# Substitutions in a minibinder for an Aplysia Fc receptor-like protein

The target is the low affinity immunoglobulin epsilon Fc receptor-like protein of Aplysia californica.

Target sequence: MTHIFFLLIPGSTSSVDNCPSKLPRDKFLQYFQGICYEFAVTTYRHFYTATRECSQKGGLLALIKSEEINSFIQTELHDTYNERYDTWIGLDDANGEKKFTWADGSDVKYENWAPNEGERFHAGIDACATIDPVNGTWIDYPCKGYRFEEVKPYICQFNVIQPSTTQAPNTQAPTTEELTVRMVT

Starting binder: QELTEEEYEDDMTALINQGHEAYAQLVAAGAEDPLGEFEAALREILREYFGDDEEFYASVLRKLKKLFQ

Folding the sequences together gives this model.
């Protein structure tokens, strides 16, 4: 009875073990609410470079769609990593039209802009969002800028790999090769 | 200087990370004014690489000082 309760509940395990296997299992990889987060707090990039680096790993800049995610990210930045720099998140208004969207293309519903930040008109300049590690509020910057203050740390997020109990039989999905081996042997 | 964007970002990353380590060493050595000594050293390095761009130096110093406050 007890071993069933502890050992055999598929999909109930939550940890960085479920993160994409190519991500280093180091102190910068965290798991929260079904999503893997990589805190790039020793690397400083312009927004679009940070976006590309997350994408090359198979992820996105972080999507902060709830107060719970915002508090998690702020607390890790501030308390775990001692980060004080405004940190890139996956939110921008790509064409300067006063409409922020998340990197997955979804509209903004939860917001945490600092006073007088966000949705500002920028004379044809794209705006990109950061989170302030000190208080968790969002601050926007020009997306294009090569001044030193526009290189910032960033956070990537990644979907978990599904637990493989249902997919374990499909790790070698029936293929022509599998069928051929059965016929020959 | 004709750095690519990636070269610039890598140089700035190294500069920021070296600055964090240099400040920590000044504190550990018991410097009287570790922030002031750090700022003076960093400004000299930036002037050597980027010439007289005081607005740029101020930007770099603001980022690094934020870590110490």
């Amino acid at each position: 009875m007890t071993h069933i309760f502890f050992l055999l509940i598929p999909g109930s395990t939550s940890s960085v073990d479920n993160c994409p296997s190519k991500l280093p299992r180091d102190k910068f990889l965290q798991y929260f609410q079904g999503i893997c987060y990589e805190f790039a707090v020793t690397t400083y990039r312009h927004f679009y470079t940070a976006t590309r680096e997350c994408s090359q790993k198979g992820g996105l800049l972080a999507l902060i769609k709830s107060e719970e995610i915002n508090s998690f990210i702020q607390t890790e930045l501030h308390d775990t990593y001692n980060e004080r720099y405004d940190t890139w998140i996956g939110l921008d208004d790509a064409n300067g039209e006063k409409k922020f969207t998340w990197a997955d293309g979804s509209d903004v519903k939860y917001e945490n802009w600092a006073p007088n930040e966000g949705e500002r008109f920028h004379a044809g300049i794209d705006a990109c969002a950061t989170i302030d590690p000190v208080n968790g509020t969002w601050i926007d910057y020009p997306c294009k800028g090569y001044r030193f203050e526009e290189v910032k740390p960033y956070i990537c997020q990644f979907n978990v790999i599904q637990p493989s109990t249902t997919q374990a039989p499909n790790t070698q999905a029936p293929t022509t090769e599998e069928l051929t081996v059965r016929m020959v042997t | 200087q004709e750095l690519t964007e990636e070269e610039y970002e890598d140089d700035m990353t190294a500069l920021i990370n070296q600055g964090h380590e240099a400040y920590a060493q000044l504190v550990a050595a018991g410097a009287e004014d570790p922030l002031g000594e750090f700022e003076a050293a960093l400004r000299e390095i930036l002037r050597e690489y980027f010439g007289d761009d005081e607005e740029f130096y101020a930007s770099v110093l603001r980022k690094l000082k934020k870590l110490f406050q």

All structures and outcomes here are computational predictions, not measurements.

## F56L/V60L/L67Y/F68N

In the binder's third helix, F56 touches target F148 and L67 touches target R84 and Y85, while V60 and F68 make no steady contact. How should this design rank against the starting binder?

Above it in predicted binding, so it becomes the template for further substitutions. L56 and Y67 keep the old contacts, and Y67 adds a hydrogen bond to target N82's backbone. That may help, though the four substitutions are not tested separately.

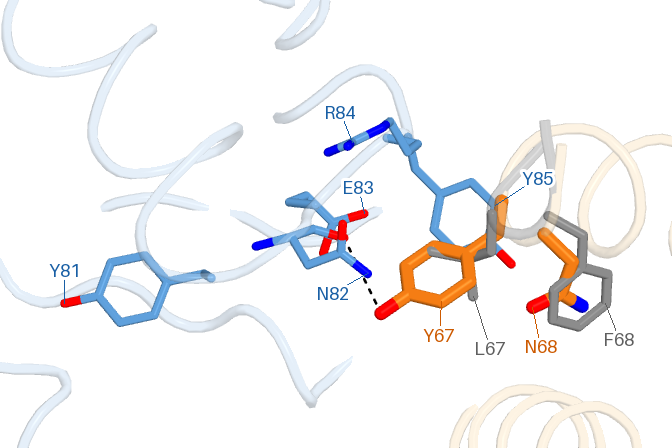
L67Y/F68N near target N82, R84 and Y85, with old side chains gray, new ones orange and target residues blue. The close-ups each come from a single predicted structure, whose polar contacts are dashed; the description keeps to bonds found in a majority of the models.

## E5S/E9N/S59L/K63G

On helix 1, E5 hydrogen-bonds to target H46, and E9 to both H46 and T49. On helix 3, S59 grazes target F148 and K63 rests on Y85. Do these substitutions help or hurt?

They hurt predicted binding badly, leaving no reliable pose. Shortening both glutamates plausibly breaks their hydrogen bonds.

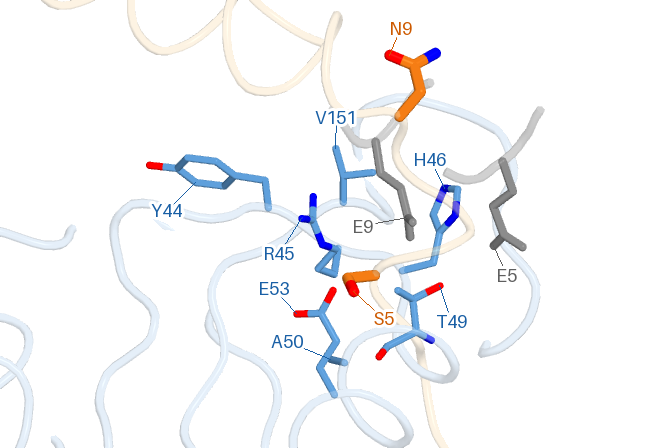
E9N/E5S laid onto the template's pose, near target H46 and T49.

## Y8G

Binder Y8 lies against target H46 and V151 and hydrogen-bonds to F148's backbone. Is glycine an improvement or a regression?

A large predicted regression, with no dependable placement. Glycine removes the side chain and probably loosens helix 1.

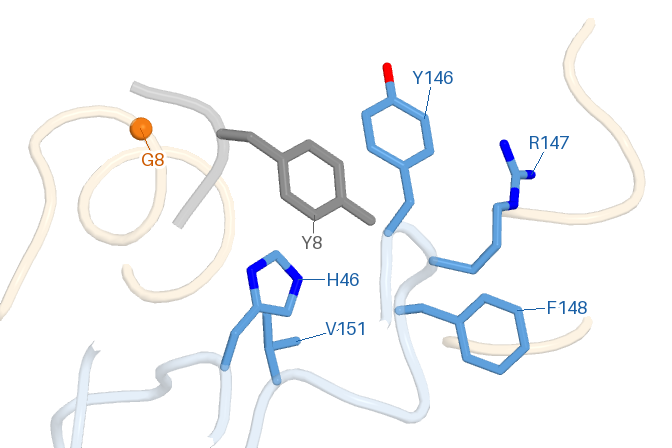
Y8G laid onto the template's pose, near target H46, F148 and V151.

## E9F/L64P

Binder E9 nestles among target R45, H46 and T49, while L64 only brushes Y85. Imagine both replaced: how would affinity compare?

Predicted affinity is far lower, and the pose is uncertain. Phenylalanine cannot reproduce glutamate's hydrogen bonds, and proline likely disrupts helix 3.

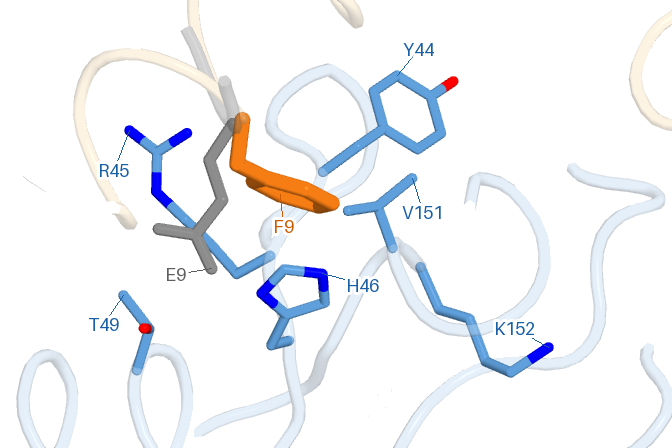
E9F laid onto the template's pose, near target R45, H46 and T49.

## Y8R/N17H

Binder Y8 contacts target H46, F148 and V151, and N17 hydrogen-bonds to target T42's backbone. Does this pair make the binder less effective?

No, it is predicted to be far more effective and becomes the template. H17 keeps the bond and adds packing on target Y44, while R8 has no steady contact. The pose shifts, and binder E6 and E9 form salt bridges with target R45, which may explain the gain.

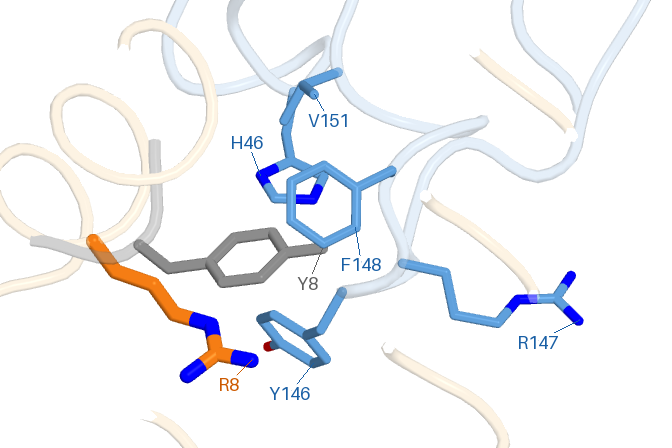
Y8R near target H46, Y146 and F148.

## E5Q/E9I

Binder E5 now hydrogen-bonds to target T49, and E9 engages R45, H46 and T49. These substitutions would impair recognition: true?

True, and severely in the prediction. The binder docks differently, with Q5 and I9 against target I125. Losing both acidic groups probably unseats it from the polar patch around R45.

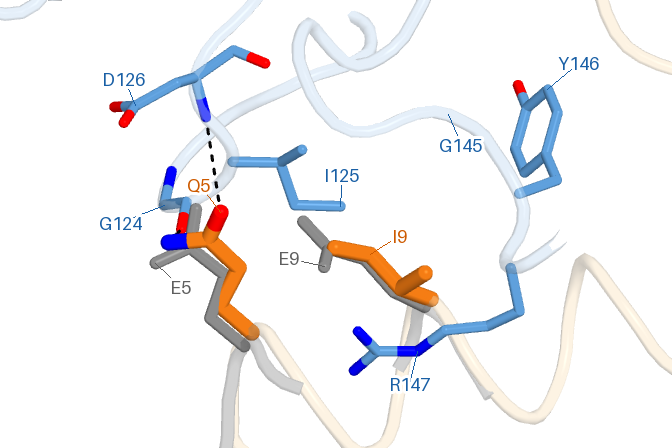
E9I/E5Q near target G124, I125 and D126, with the old binder laid onto the new pose.

## E6H/Y67I

Binder E6 pairs with target R45 but sits near the like-charged E53. Y67 leans on target R84 and Y85. Where should this design rank?

Far below the template in predicted binding, without a credible pose. Losing the salt bridge, the aromatic ring or both could be responsible.

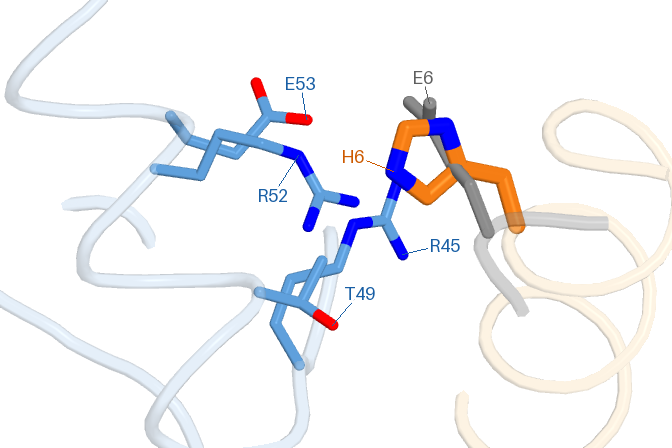
E6H near target R45, R52 and E53.

## E9L/M12Y

Binder E9 bonds with target R45, H46 and T49, and one turn along, M12 touches target F148 and V151. Does replacing them help or hurt?

It hurts greatly in the model, which settles on no clear pose. Leucine lacks E9's polar group, and tyrosine may crowd the space methionine fills.

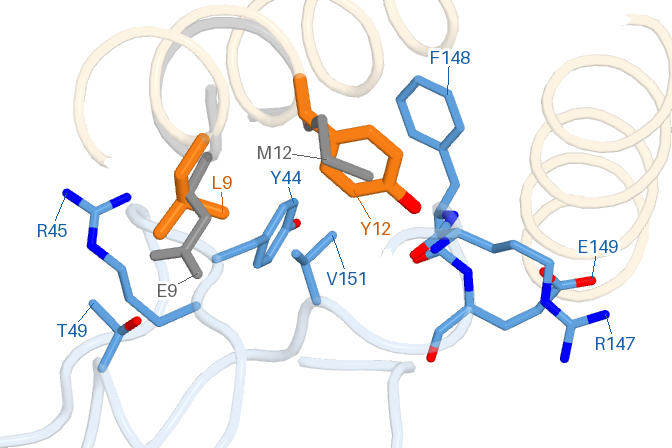
E9L/M12Y laid onto the template's pose, near target R45, T49, F148 and V151.

## L3K/E6D

Binder L3 sits in a loop with no steady target contact, and E6 lies between target R45 and E53. Improvement or regression?

A predicted improvement, and the new template. K3 stays off the target, while D6 pairs with target R52, and binder R8 gains a hydrogen bond to target Y146's backbone. The shorter acid may ease repulsion from E53.

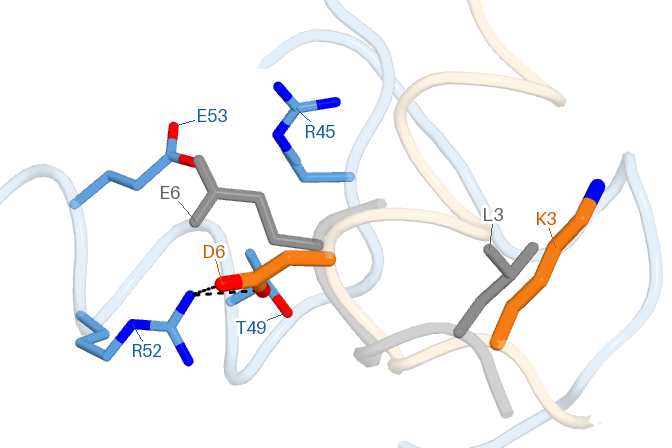
E6D/L3K with target R45, R52 and E53.

## R8Y/A40K/L56F/L60Q

Binder R8 bonds to target Y146, L56 spans target Y146 to F148, and L60 touches F148. A40 has no steady contact. How would affinity compare with all four changed?

It is predicted to be much lower. Y8 moves to target H46, F56 touches only F148, Q60 stays on F148, and K40 makes no steady contact. Weaker engagement of target Y146 and R147 is a likely cause.

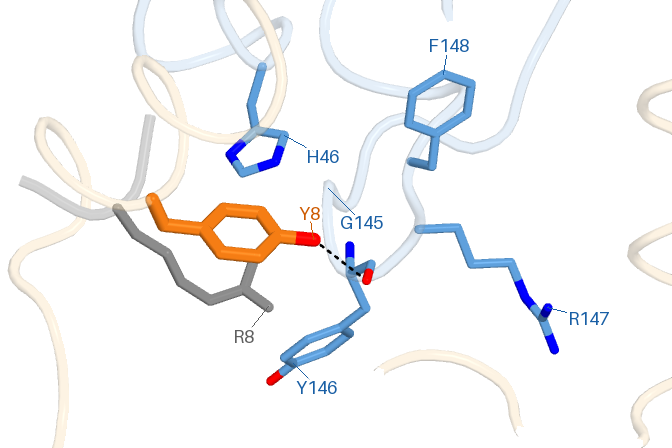
R8Y near target H46 and Y146.

## L35E/Y67R

L35, on helix 2, has no steady target contact, while Y67 covers target R84 and Y85. Is the substituted binder less effective?

Yes, far less in the prediction, and no pose is trustworthy. Arginine gives up the ring, and glutamate might disturb the binder's own fold.

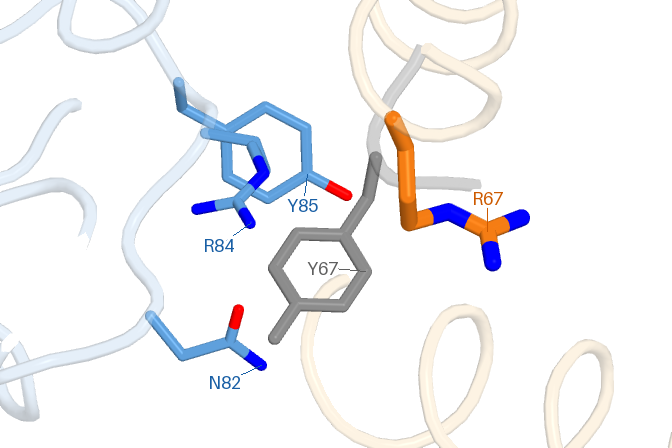
Y67R near target N82, R84 and Y85.

## H17N/H20L/K63F/Y67R

Binder H17 bonds to target T42, while H20, K63 and Y67 surround target Y85. K63 also bonds to the backbone at target F148 and V151. True or false: these substitutions impair recognition?

True, predicted recognition falls. N17 keeps its bond and R67 finds a salt bridge with target E83, but L20 leaves Y85 and F63 offers only packing. The lost hydrogen bonds probably outweigh the gains.

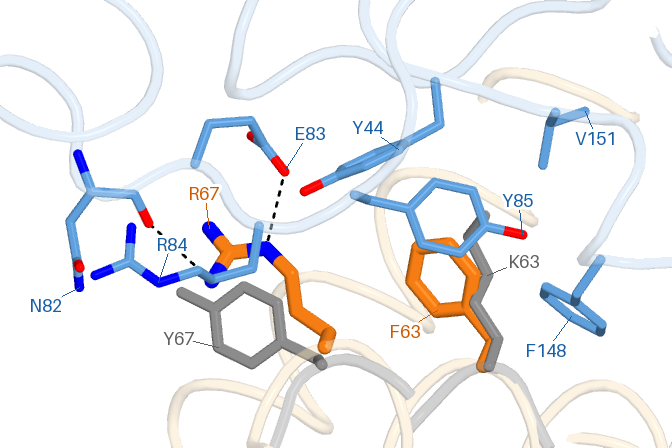
K63F/Y67R near target E83, Y85 and F148.

## E9M/Y67F

Binder E9 hydrogen-bonds to target H46 and T49, and Y67 sits on R84 and Y85. How should this design rank?

Far below the template in predicted binding, with its placement unresolved. Since phenylalanine keeps the ring, losing E9's carboxylate is the likelier cause.

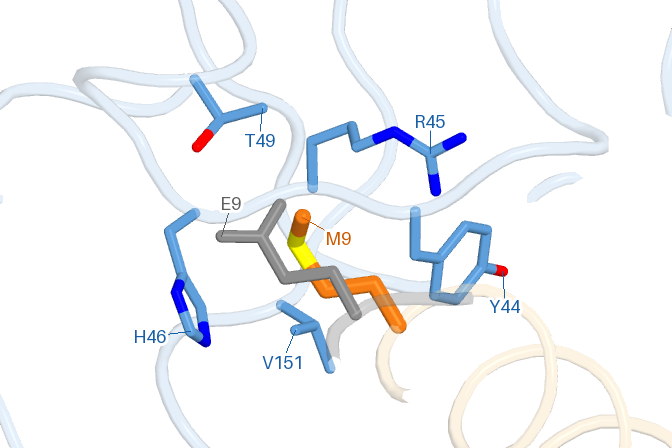
E9M near target R45, H46 and T49.

## L46H

Binder L46, on helix 2, touches target F148. Does histidine help or hurt?

It helps predicted binding and is carried forward. The histidine stays on F148, binder F50 joins it, and binder H17 regains target Y44. A snugger aromatic cluster around F148 may be the reason.

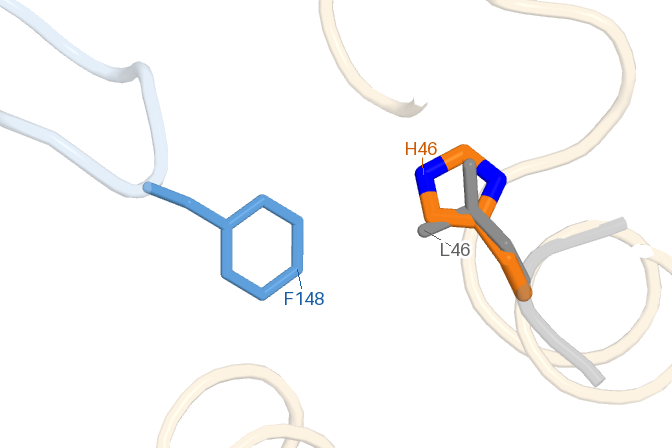
L46H beside target F148.

## D10A/M12V

Binder D10 forms a salt bridge with target R45, and M12 reaches R147, F148 and V151. Is this pair an improvement or a regression?

A large predicted regression. A10 hardly reaches R45, V12 loses R147, and binder R8 loses its bond to target Y146. Both new side chains seem too short, and alanine also lacks the charge.

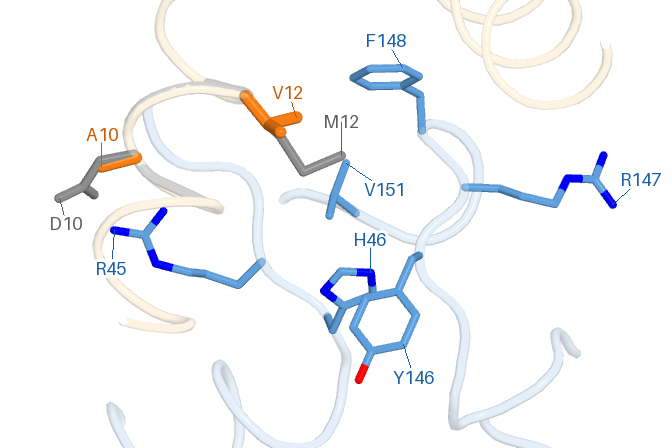
M12V/D10A near target R45, R147 and F148.

## What this target wants

The best design is the one that adds L46H. It has a confidently modelled interface and is predicted to bind far better than the starting binder.

Final binder: QEKTEDEREDDMTALIHQGHEAYAQLVAAGAEDPLGEFEAALREIHREYFGDDEELYASLLRKLKKYNQ

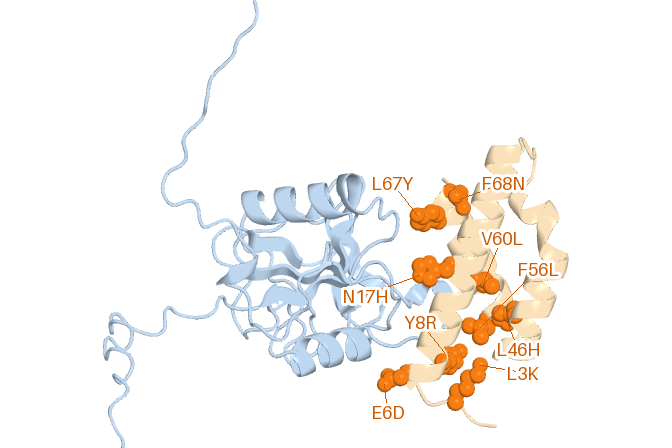
The final complex, target pale blue and binder pale orange, with side chains that differ from the start as orange spheres.

The predictions favor acids on helix 1: D6 for target R52, D10 for R45, and E9 for H46 and T49. Every design replacing E9 fares far worse, though each carries other substitutions too.

They also favor enclosing target F148 with nonpolar and aromatic side chains, here binder M12, L15, I16, H46, F50, L56 and L60. Binder R8, H17 and K63 supply hydrogen bonds to the target's backbone, while H20 and Y67 set rings against target Y85.

The models argue against glycine at position 8 and, less directly, against proline in helix 3, a change of size at position 12, and trading hydrogen-bonding side chains for purely nonpolar ones.